A tryptophan on a short helix, next to the side chains of several strands, marked the site considered here on a BrnT family toxin from Alphaproteobacteria.

Target sequence: MSDFDPAKDAINCAKHGISLARWVDIDMQVTLKDKRRDYGEDRYRAYGYIDGLPYCLVFADRNGKVRPISLRRAHMKEIRRHVT

Starting nanobody (VHH) sequence: QLQLVESGGGLVQAGGSMRLSCAASGQVLIATFGWHRQAPGKQRELVAKISLRLPSYDDSVKGRFTISRDNTKNTVYLQMNSLKVEDTAVYYCAARAILNLGKTYWGQGTQVTVSS

Predicted starting complex, target first:
Amino acid sequence: MSDFDPAKDAINCAKHGISLARWVDIDMQVTLKDKRRDYGEDRYRAYGYIDGLPYCLVFADRNGKVRPISLRRAHMKEIRRHVT
Amino acid sequence: QLQLVESGGGLVQAGGSMRLSCAASGQVLIATFGWHRQAPGKQRELVAKISLRLPSYDDSVKGRFTISRDNTKNTVYLQMNSLKVEDTAVYYCAARAILNLGKTYWGQGTQVTVSS
């Protein structure tokens, strides 16, 4: 489960303080289609918890497989907005 | 459409072991697999669940049951050791797809009977 580019992981670590490899640890609570931009592919946001703390994973669906794009800490209100 | 097919149930003596399997059909990304059980006259209860990698268990089965998944086969397993008569139930596989977390898909169930 380490198919993503090491350069992208380094960028995620530098930007967000967490390895993109941690995407497999997220306990997903909600998934939304990410329509904030035209990415040329379908992208999704999942909000959930890693070690009890809120995170947001951006990913693409590639033929039924997750391609992780970014993983960042989320504010609790972002999760509450989408989870009742 | 997501379909779940359980296998591996049957009759076992107390103290014995049994392994249940559940395969999910289709090209569907599964966020969470779960095993639930329902004894006669009781409500269905969660036994174990596993996200992409992180398992959790009901207290009644901790140390005896192990849930695992094989993402290349889209399959979840329940290894049941040190079985007790009280574990007798119909066991149901459940799954929630990453892109539809509001819907739970259920298998048909498989009977596990533990004899003394």
């Amino acid at each position: 489960m380490s198919d993503f580019d090491p350069a992208k992981d380094a960028i995620n670590c530098a930007k967000h303080g967490i390895s993109l490899a941690r995407w497999v640890d997220i306990d997903m609570q909600v998934t939304l289609k990410d329509k904030r931009r035209d990415y040329g592919e379908d992208r999704y946001r999942a909000y959930g918890y890693i070690d009890g703390l809120p995170y947001c994973l951006v990913f693409a669906d590639r033929n039924g497989k997750v391609r992780p794009i970014s993983l960042r800490r989320a504010h609790m209100k972002e999760i509450r907005r989408h989870v009742t | 459409q997501l379909q779940l097919v359980e296998s591996g149930g049957g009759l076992v003596q107390a103290g014995g072991s049994m392994r249940l399997s559940c395969a999910a059909s289709g090209q569907v990304l599964i966020a969470t697999f779960g095993w639930h059980r329902q004894a006669p006259g009781k409500q269905r209860e969660l036994v174990a669940k596993i996200s992409l990698r992180l398992p959790s268990y009901d207290d009644s089965v901790k140390g005896r049951f192990t849930i695992s998944r094989d993402n290349t086969k889209n399959t979840v397993y329940l290894q049941m050791n040190s079985l007790k008569v009280e574990d007798t139930a119909v066991y149901y596989c459940a799954a929630r797809a990453i892109l539809n977390l509001g819907k739970t898909y259920w298998g048909q169930g498989t009977q596990v009977t533990v004899s003394s």

The target's helix carried that tryptophan, W23, along with V24 and D25. Strands supplied D27 to T31, Y44, F59, D61 and V66, and a loop held N63 and G64. Numbering ran sequentially along each chain, not by an antibody scheme. However plausible, all structures and binding effects here were computed, not measured.

Trial 1 put S51->G + L52->I into CDR2 of the starting nanobody, and predicted affinity rose sharply. The start had no reliable placement on the target, whereas the variant settled with its I52 against target W23 and V24. Binder G51 made no lasting contact. Glycine may have let the loop bend so that the branched isoleucine could meet this hydrophobic patch, but neither substitution was tested alone. Both were carried forward.

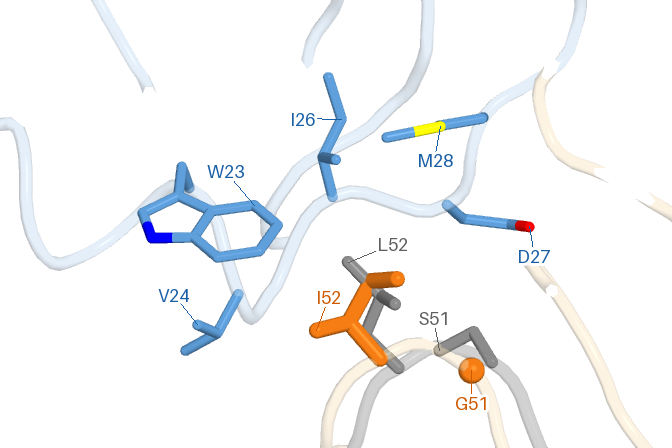
Binder S51->G + L52->I near target W23, V24 and M28, with old side chains in gray, new ones in orange and target residues in blue. Only one of the repeated predictions is pictured each time, with dashes for its possible hydrogen bonds; only those that persist from model to model count as bonds in the text.

Trial 2 combined I52->L in CDR2 with R96->L + I98->F in CDR3 and was inferior by the score. Binder L52 kept the helix contacts, and L96 rested on target M28, which the arginine had only grazed. Binder I98 had lain against target M28, T31 and F59, with a backbone hydrogen bond to T31. Phenylalanine kept that bond and reached target W23 and V66. The nanobody shifted, gaining contacts that included a salt bridge from its K49 to target D27, while its L29 left target D61, G64 and K65. The added CDR3 packing may have come at the expense of CDR1.

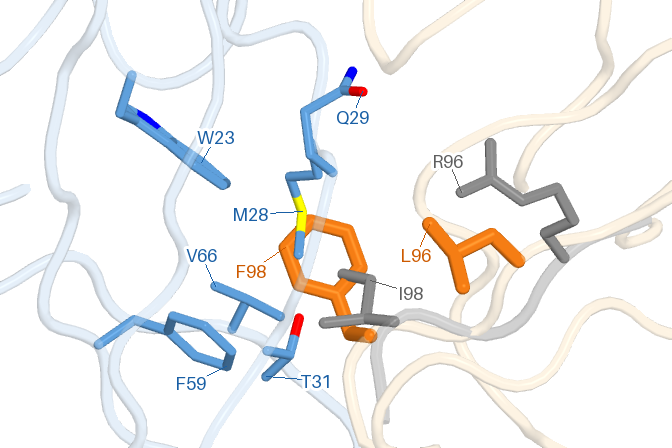
Binder R96->L + I98->F among target W23, M28, T31, F59 and V66.

In trial 3, I98->F + L101->P was predicted to weaken binding. Binder F98 traded packing on target T31 for V66, and L99 gained target F59. Binder L101 had covered target M28, Q29 and V30, whereas proline covered Q29 to T31. The contacts showed no obvious net loss, though a bulky ring or a stiffer backbone might have suited CDR3 less well.

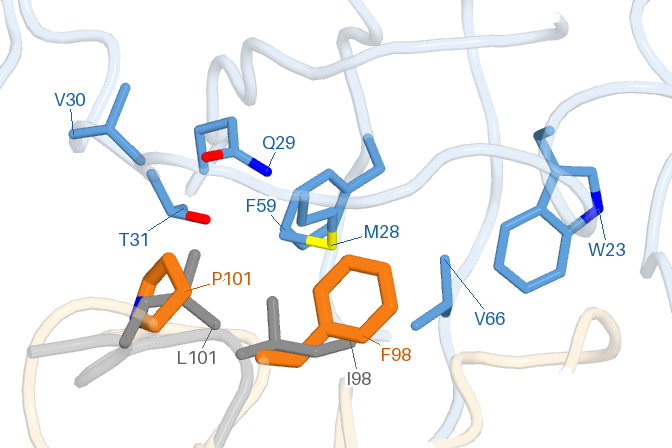
Binder I98->F + L101->P beside target M28 to T31, F59 and V66.

Trial 4 made one substitution in each CDR, A31->P + L54->K + R96->L, and the modelled interface deteriorated severely. No dependable complex remained. Binder A31 and R96 had only brushed target M28, while L54 had leaned on target D25. Lysine might seem a natural partner for aspartate, but any attraction was evidently not enough in this combination, in which proline could also have distorted CDR1.

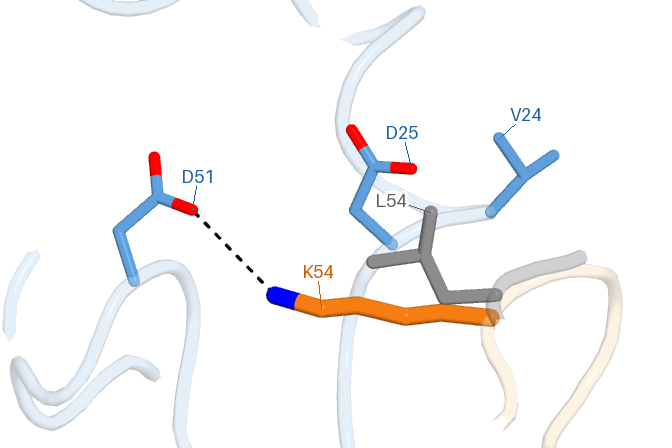
Binder L54->K near target V24, D25 and D51.

With L29->W + L101->S in trial 5, predicted affinity fell. In CDR1, tryptophan kept leucine's contacts with target G64, K65 and V66 and hydrogen-bonded to the G64 backbone, but lost D61. Binder S101 bonded to the backbone of target T31 while giving up M28 and Q29. Elsewhere, binder K49 and R96 gained polar contacts, and R53 lost its backbone bond to target V24. The new polar interactions apparently did not repay these losses.

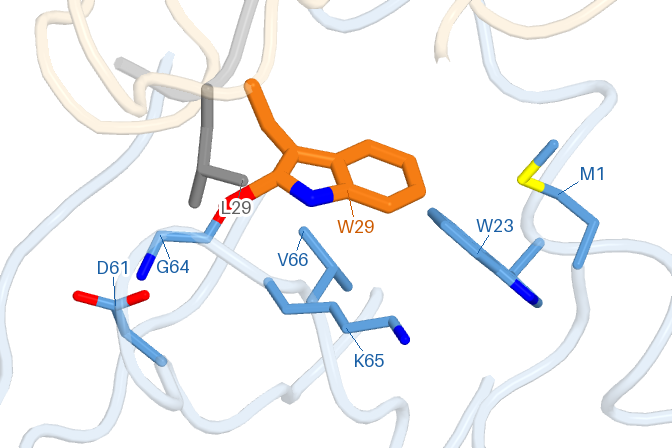
Binder L29->W beside target W23, D61, G64, K65 and V66.

Trial 6, I98->M + L101->K, was expected to hurt greatly. The variant could not be placed with confidence, leaving only the old contacts as a guide. Both original CDR3 side chains had pressed on target M28 and its neighbors. Methionine is more flexible than isoleucine, and lysine's charge is costly to bury, so the pair probably fitted this largely nonpolar surface poorly.

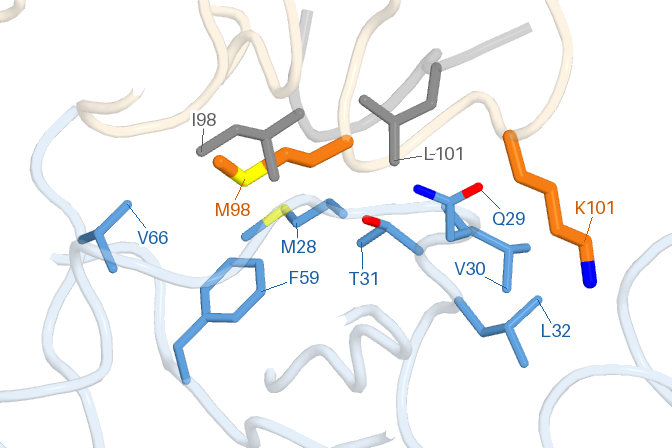
Binder I98->M + L101->K near target M28 to L32, F59 and V66.

Trial 7 introduced I52->T + R53->I + L101->M and was far inferior by the score, with no trustworthy binding geometry. Binder R53 had rested on target V24, bonded to its backbone and formed a salt bridge with target D25. Isoleucine could not supply that charge, and threonine offered target W23 less hydrophobic surface than binder I52 had. CDR2 plausibly lost its hold on the helix, although the CDR3 methionine may have contributed.

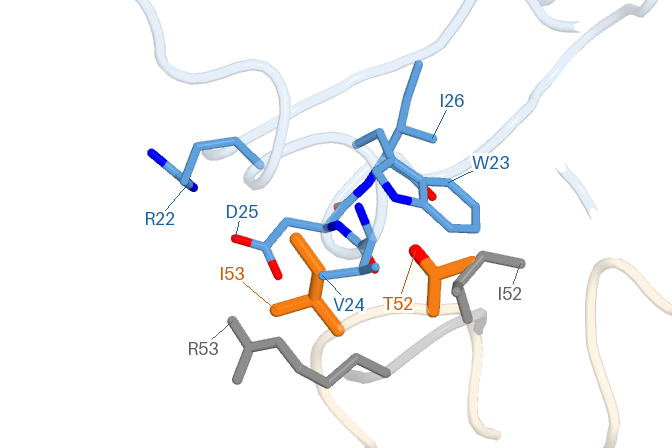
Binder I52->T + R53->I, laid onto the earlier design's pose, beside target W23, V24 and D25.

Trial 8 introduced L29->Y + R53->K + L99->Y and was superior by the score. Binder Y29 kept only G64 and V66 of leucine's target partners, K53 lacked arginine's salt bridge and backbone bond, and Y99 kept target Y44 but not T31. The gains lay elsewhere: binder Q27 formed a backbone-to-backbone hydrogen bond with target G64, and binder I98 reached target V66. Better seating of the loops may have outweighed the local losses. All three substitutions joined the best design so far.

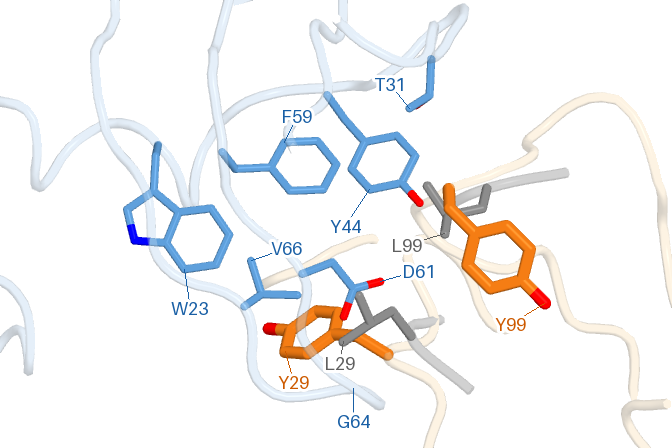
Binder L29->Y + L99->Y among target T31, Y44, D61, G64 and V66.

After V28->I + Y29->S + A31->T in trial 9, predicted affinity fell steeply, and the nanobody had no clear position. Binder V28 had just skimmed the target's loop, and A31 had grazed target M28. Serine was probably too small to replace tyrosine against target G64 and V66, though the two enlarged neighbors could also have disturbed CDR1.

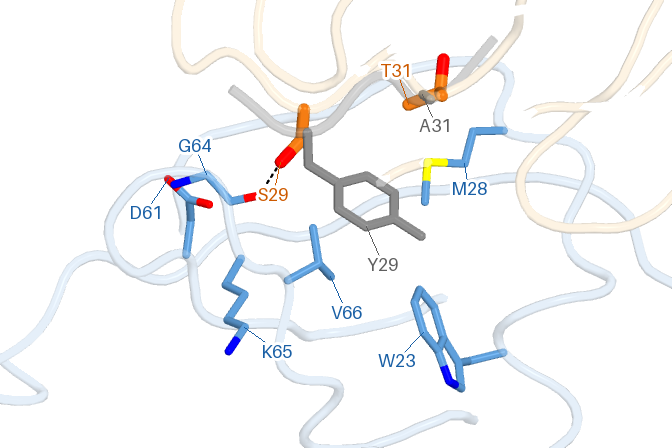
Binder Y29->S + A31->T near target W23, M28, G64 and V66.

Trial 10, Y29->L + K53->Y + Y99->P, was predicted to weaken binding greatly and gave no reliable complex. Leucine had already been accommodated at binder position 29, so suspicion fell more on the other two. Tyrosine put an uncharged ring near target V24 and D25, while proline removed the ring lying on target Y44 and constrained the CDR3 backbone.

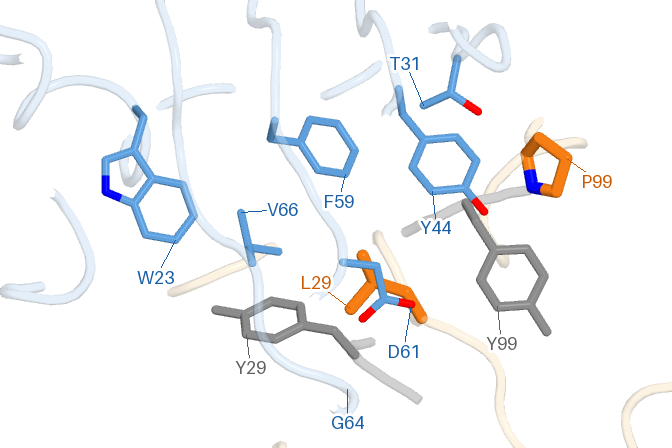
Binder Y29->L + Y99->P near target Y44, F59, G64 and V66.

Under K53->L + I98->Y + L101->S in trial 11, the modelled interface deteriorated badly, leaving no credible placement. Tyrosine may have been too large and polar for isoleucine's place among target M28, F59 and V66. Serine offered little to cover target M28 to V30, and binder position 53 again lost its charge. These effects could not be separated.

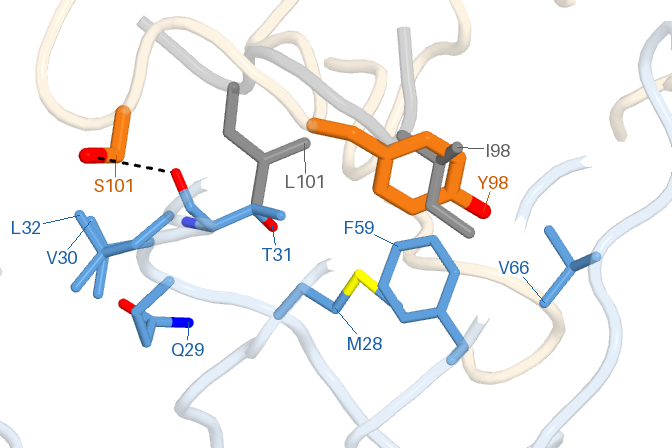
Binder I98->Y + L101->S beside target M28 to T31, F59 and V66.

Trial 12 restored two leucines, Y29->L + Y99->L, and was expected to hurt. They recovered their contacts with target D61, K65 and T31. However, binder Q27 lost target N63 and its bond to G64, and binder I98 lost target V66. Because binder K53 stayed, the comparison tied those neighboring contacts to the tyrosines as a pair. It also suggested that a side chain's effect on its neighbors could matter more than what it touched itself.

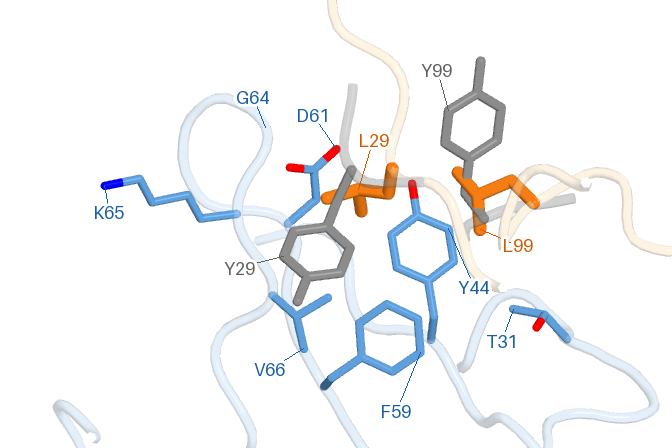
Binder Y29->L + Y99->L among target T31, Y44, D61, G64, K65 and V66.

Trial 13, Q27->T + V28->S + L101->P, was much inferior by the score. Neither new CDR1 residue held a steady contact, so the bond to target G64 vanished, and binder Y29 left G64 too. Proline retained leucine's partners, target M28 to V30. Binder R96 gained a salt bridge with target D27, and Y99 a hydrogen bond to target D61, but these apparently could not offset letting go of the target's loop.

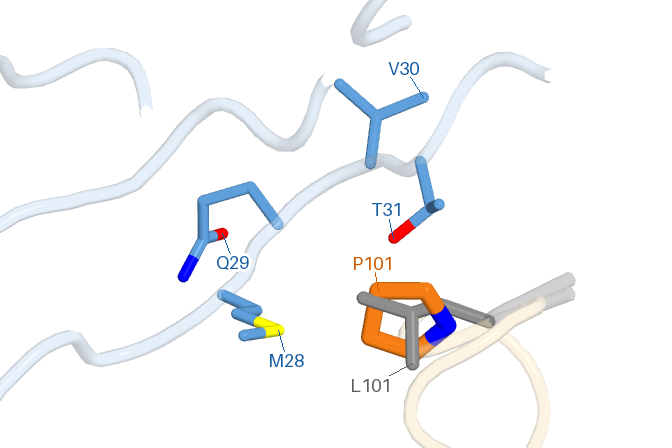
Binder L101->P along target M28, Q29, V30 and T31.

Trial 14, T32->S + K53->R + Y99->L, was predicted to strengthen binding. Where lysine had only rested on target V24, arginine restored the backbone bond and the salt bridge with target D25, perhaps through its longer reach and broad charged group. Binder L99 kept target Y44 and added F59 and D61. Binder position 32 made no persistent contact either way. No substitution could be credited alone, and all three entered the best design so far.

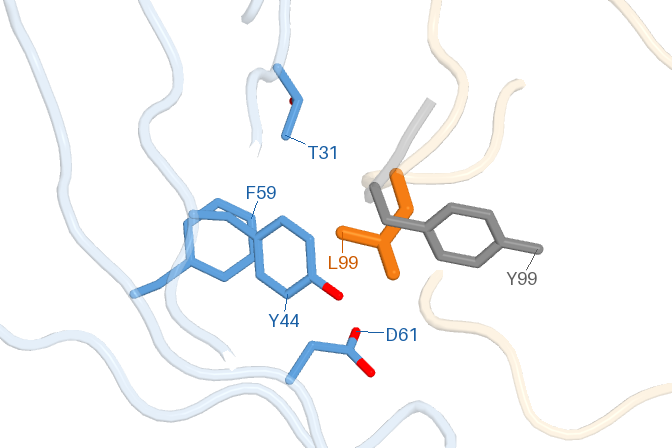
Binder Y99->L among target T31, Y44, F59 and D61.

With Y29->W + A31->H + L101->N in trial 15, predicted affinity fell sharply, and no convincing complex formed. Tryptophan had been accommodated near target G64 and V66 in trial 5, so it seemed an incomplete explanation. Histidine may have crowded target M28, and asparagine put a polar amide where leucine had covered target M28 to V30.

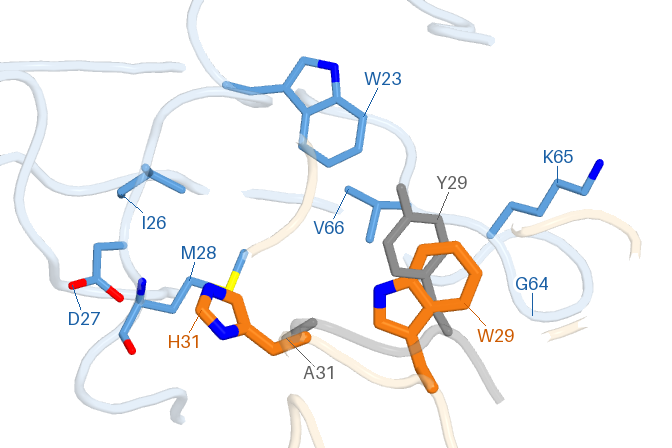
Binder Y29->W + A31->H near target W23, M28, G64 and V66.

Trial 16, V28->Y + I98->L, was inferior by the score. Tyrosine, like valine, only grazed target G64. Leucine kept isoleucine's contacts with target M28, F59 and V66, and its backbone bond to T31. The contacts therefore did not explain the result.

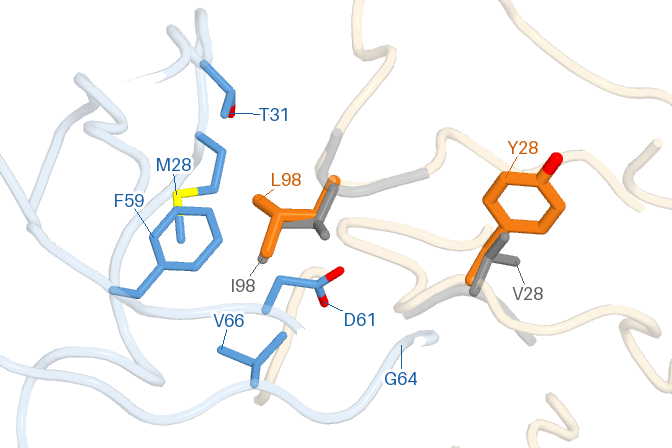
Binder V28->Y + I98->L near target M28, T31, F59, G64 and V66.

The best design overall was that of trial 14, which differed from the start by L29->Y + T32->S + S51->G + L52->I. It was far superior to the start by the score, although its interface was predicted with only moderate confidence.

Final sequence: QLQLVESGGGLVQAGGSMRLSCAASGQVYIASFGWHRQAPGKQRELVAKIGIRLPSYDDSVKGRFTISRDNTKNTVYLQMNSLKVEDTAVYYCAARAILNLGKTYWGQGTQVTVSS

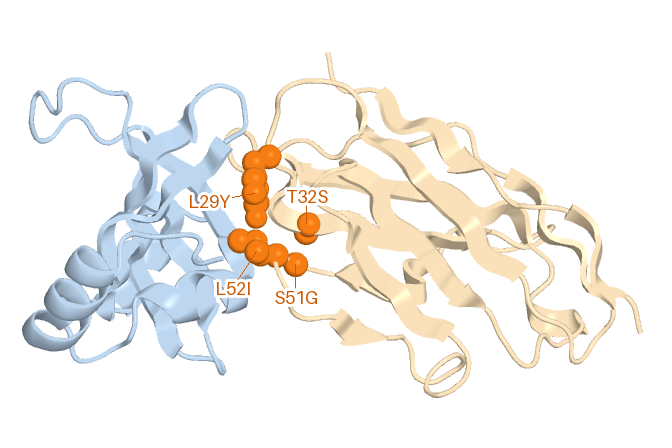
The whole final complex, with the target in pale blue, the binder in pale orange and the side chains that differ from the start as orange spheres.

The predictions favored a binder that engaged three parts of this target. At the helix, they favored isoleucine at binder position 52, following G51, against target W23 and V24. Beside it, binder R53 bonded to target V24 and paired with D25, on which binder L54 also rested. Across the strands, they favored medium-sized aliphatic side chains: binder I98 on target M28, F59 and V66 with a backbone bond to T31, binder L99 on target Y44, F59 and D61, and binder L101 along target M28 to V30. At the loop, they favored binder Y29 against target G64 and V66, with binder Q27 touching target N63 and bonding to the G64 backbone.

The substitutions to avoid were less certain, since all came in combinations. The predictions disfavored variants with aromatic rings at binder position 98, polar or charged residues at 101, uncharged residues at 53, anything larger than alanine at 31, or proline in the contacting loops. New polar contacts elsewhere were not predicted to make up for a loosened hold on the target's helix or loop.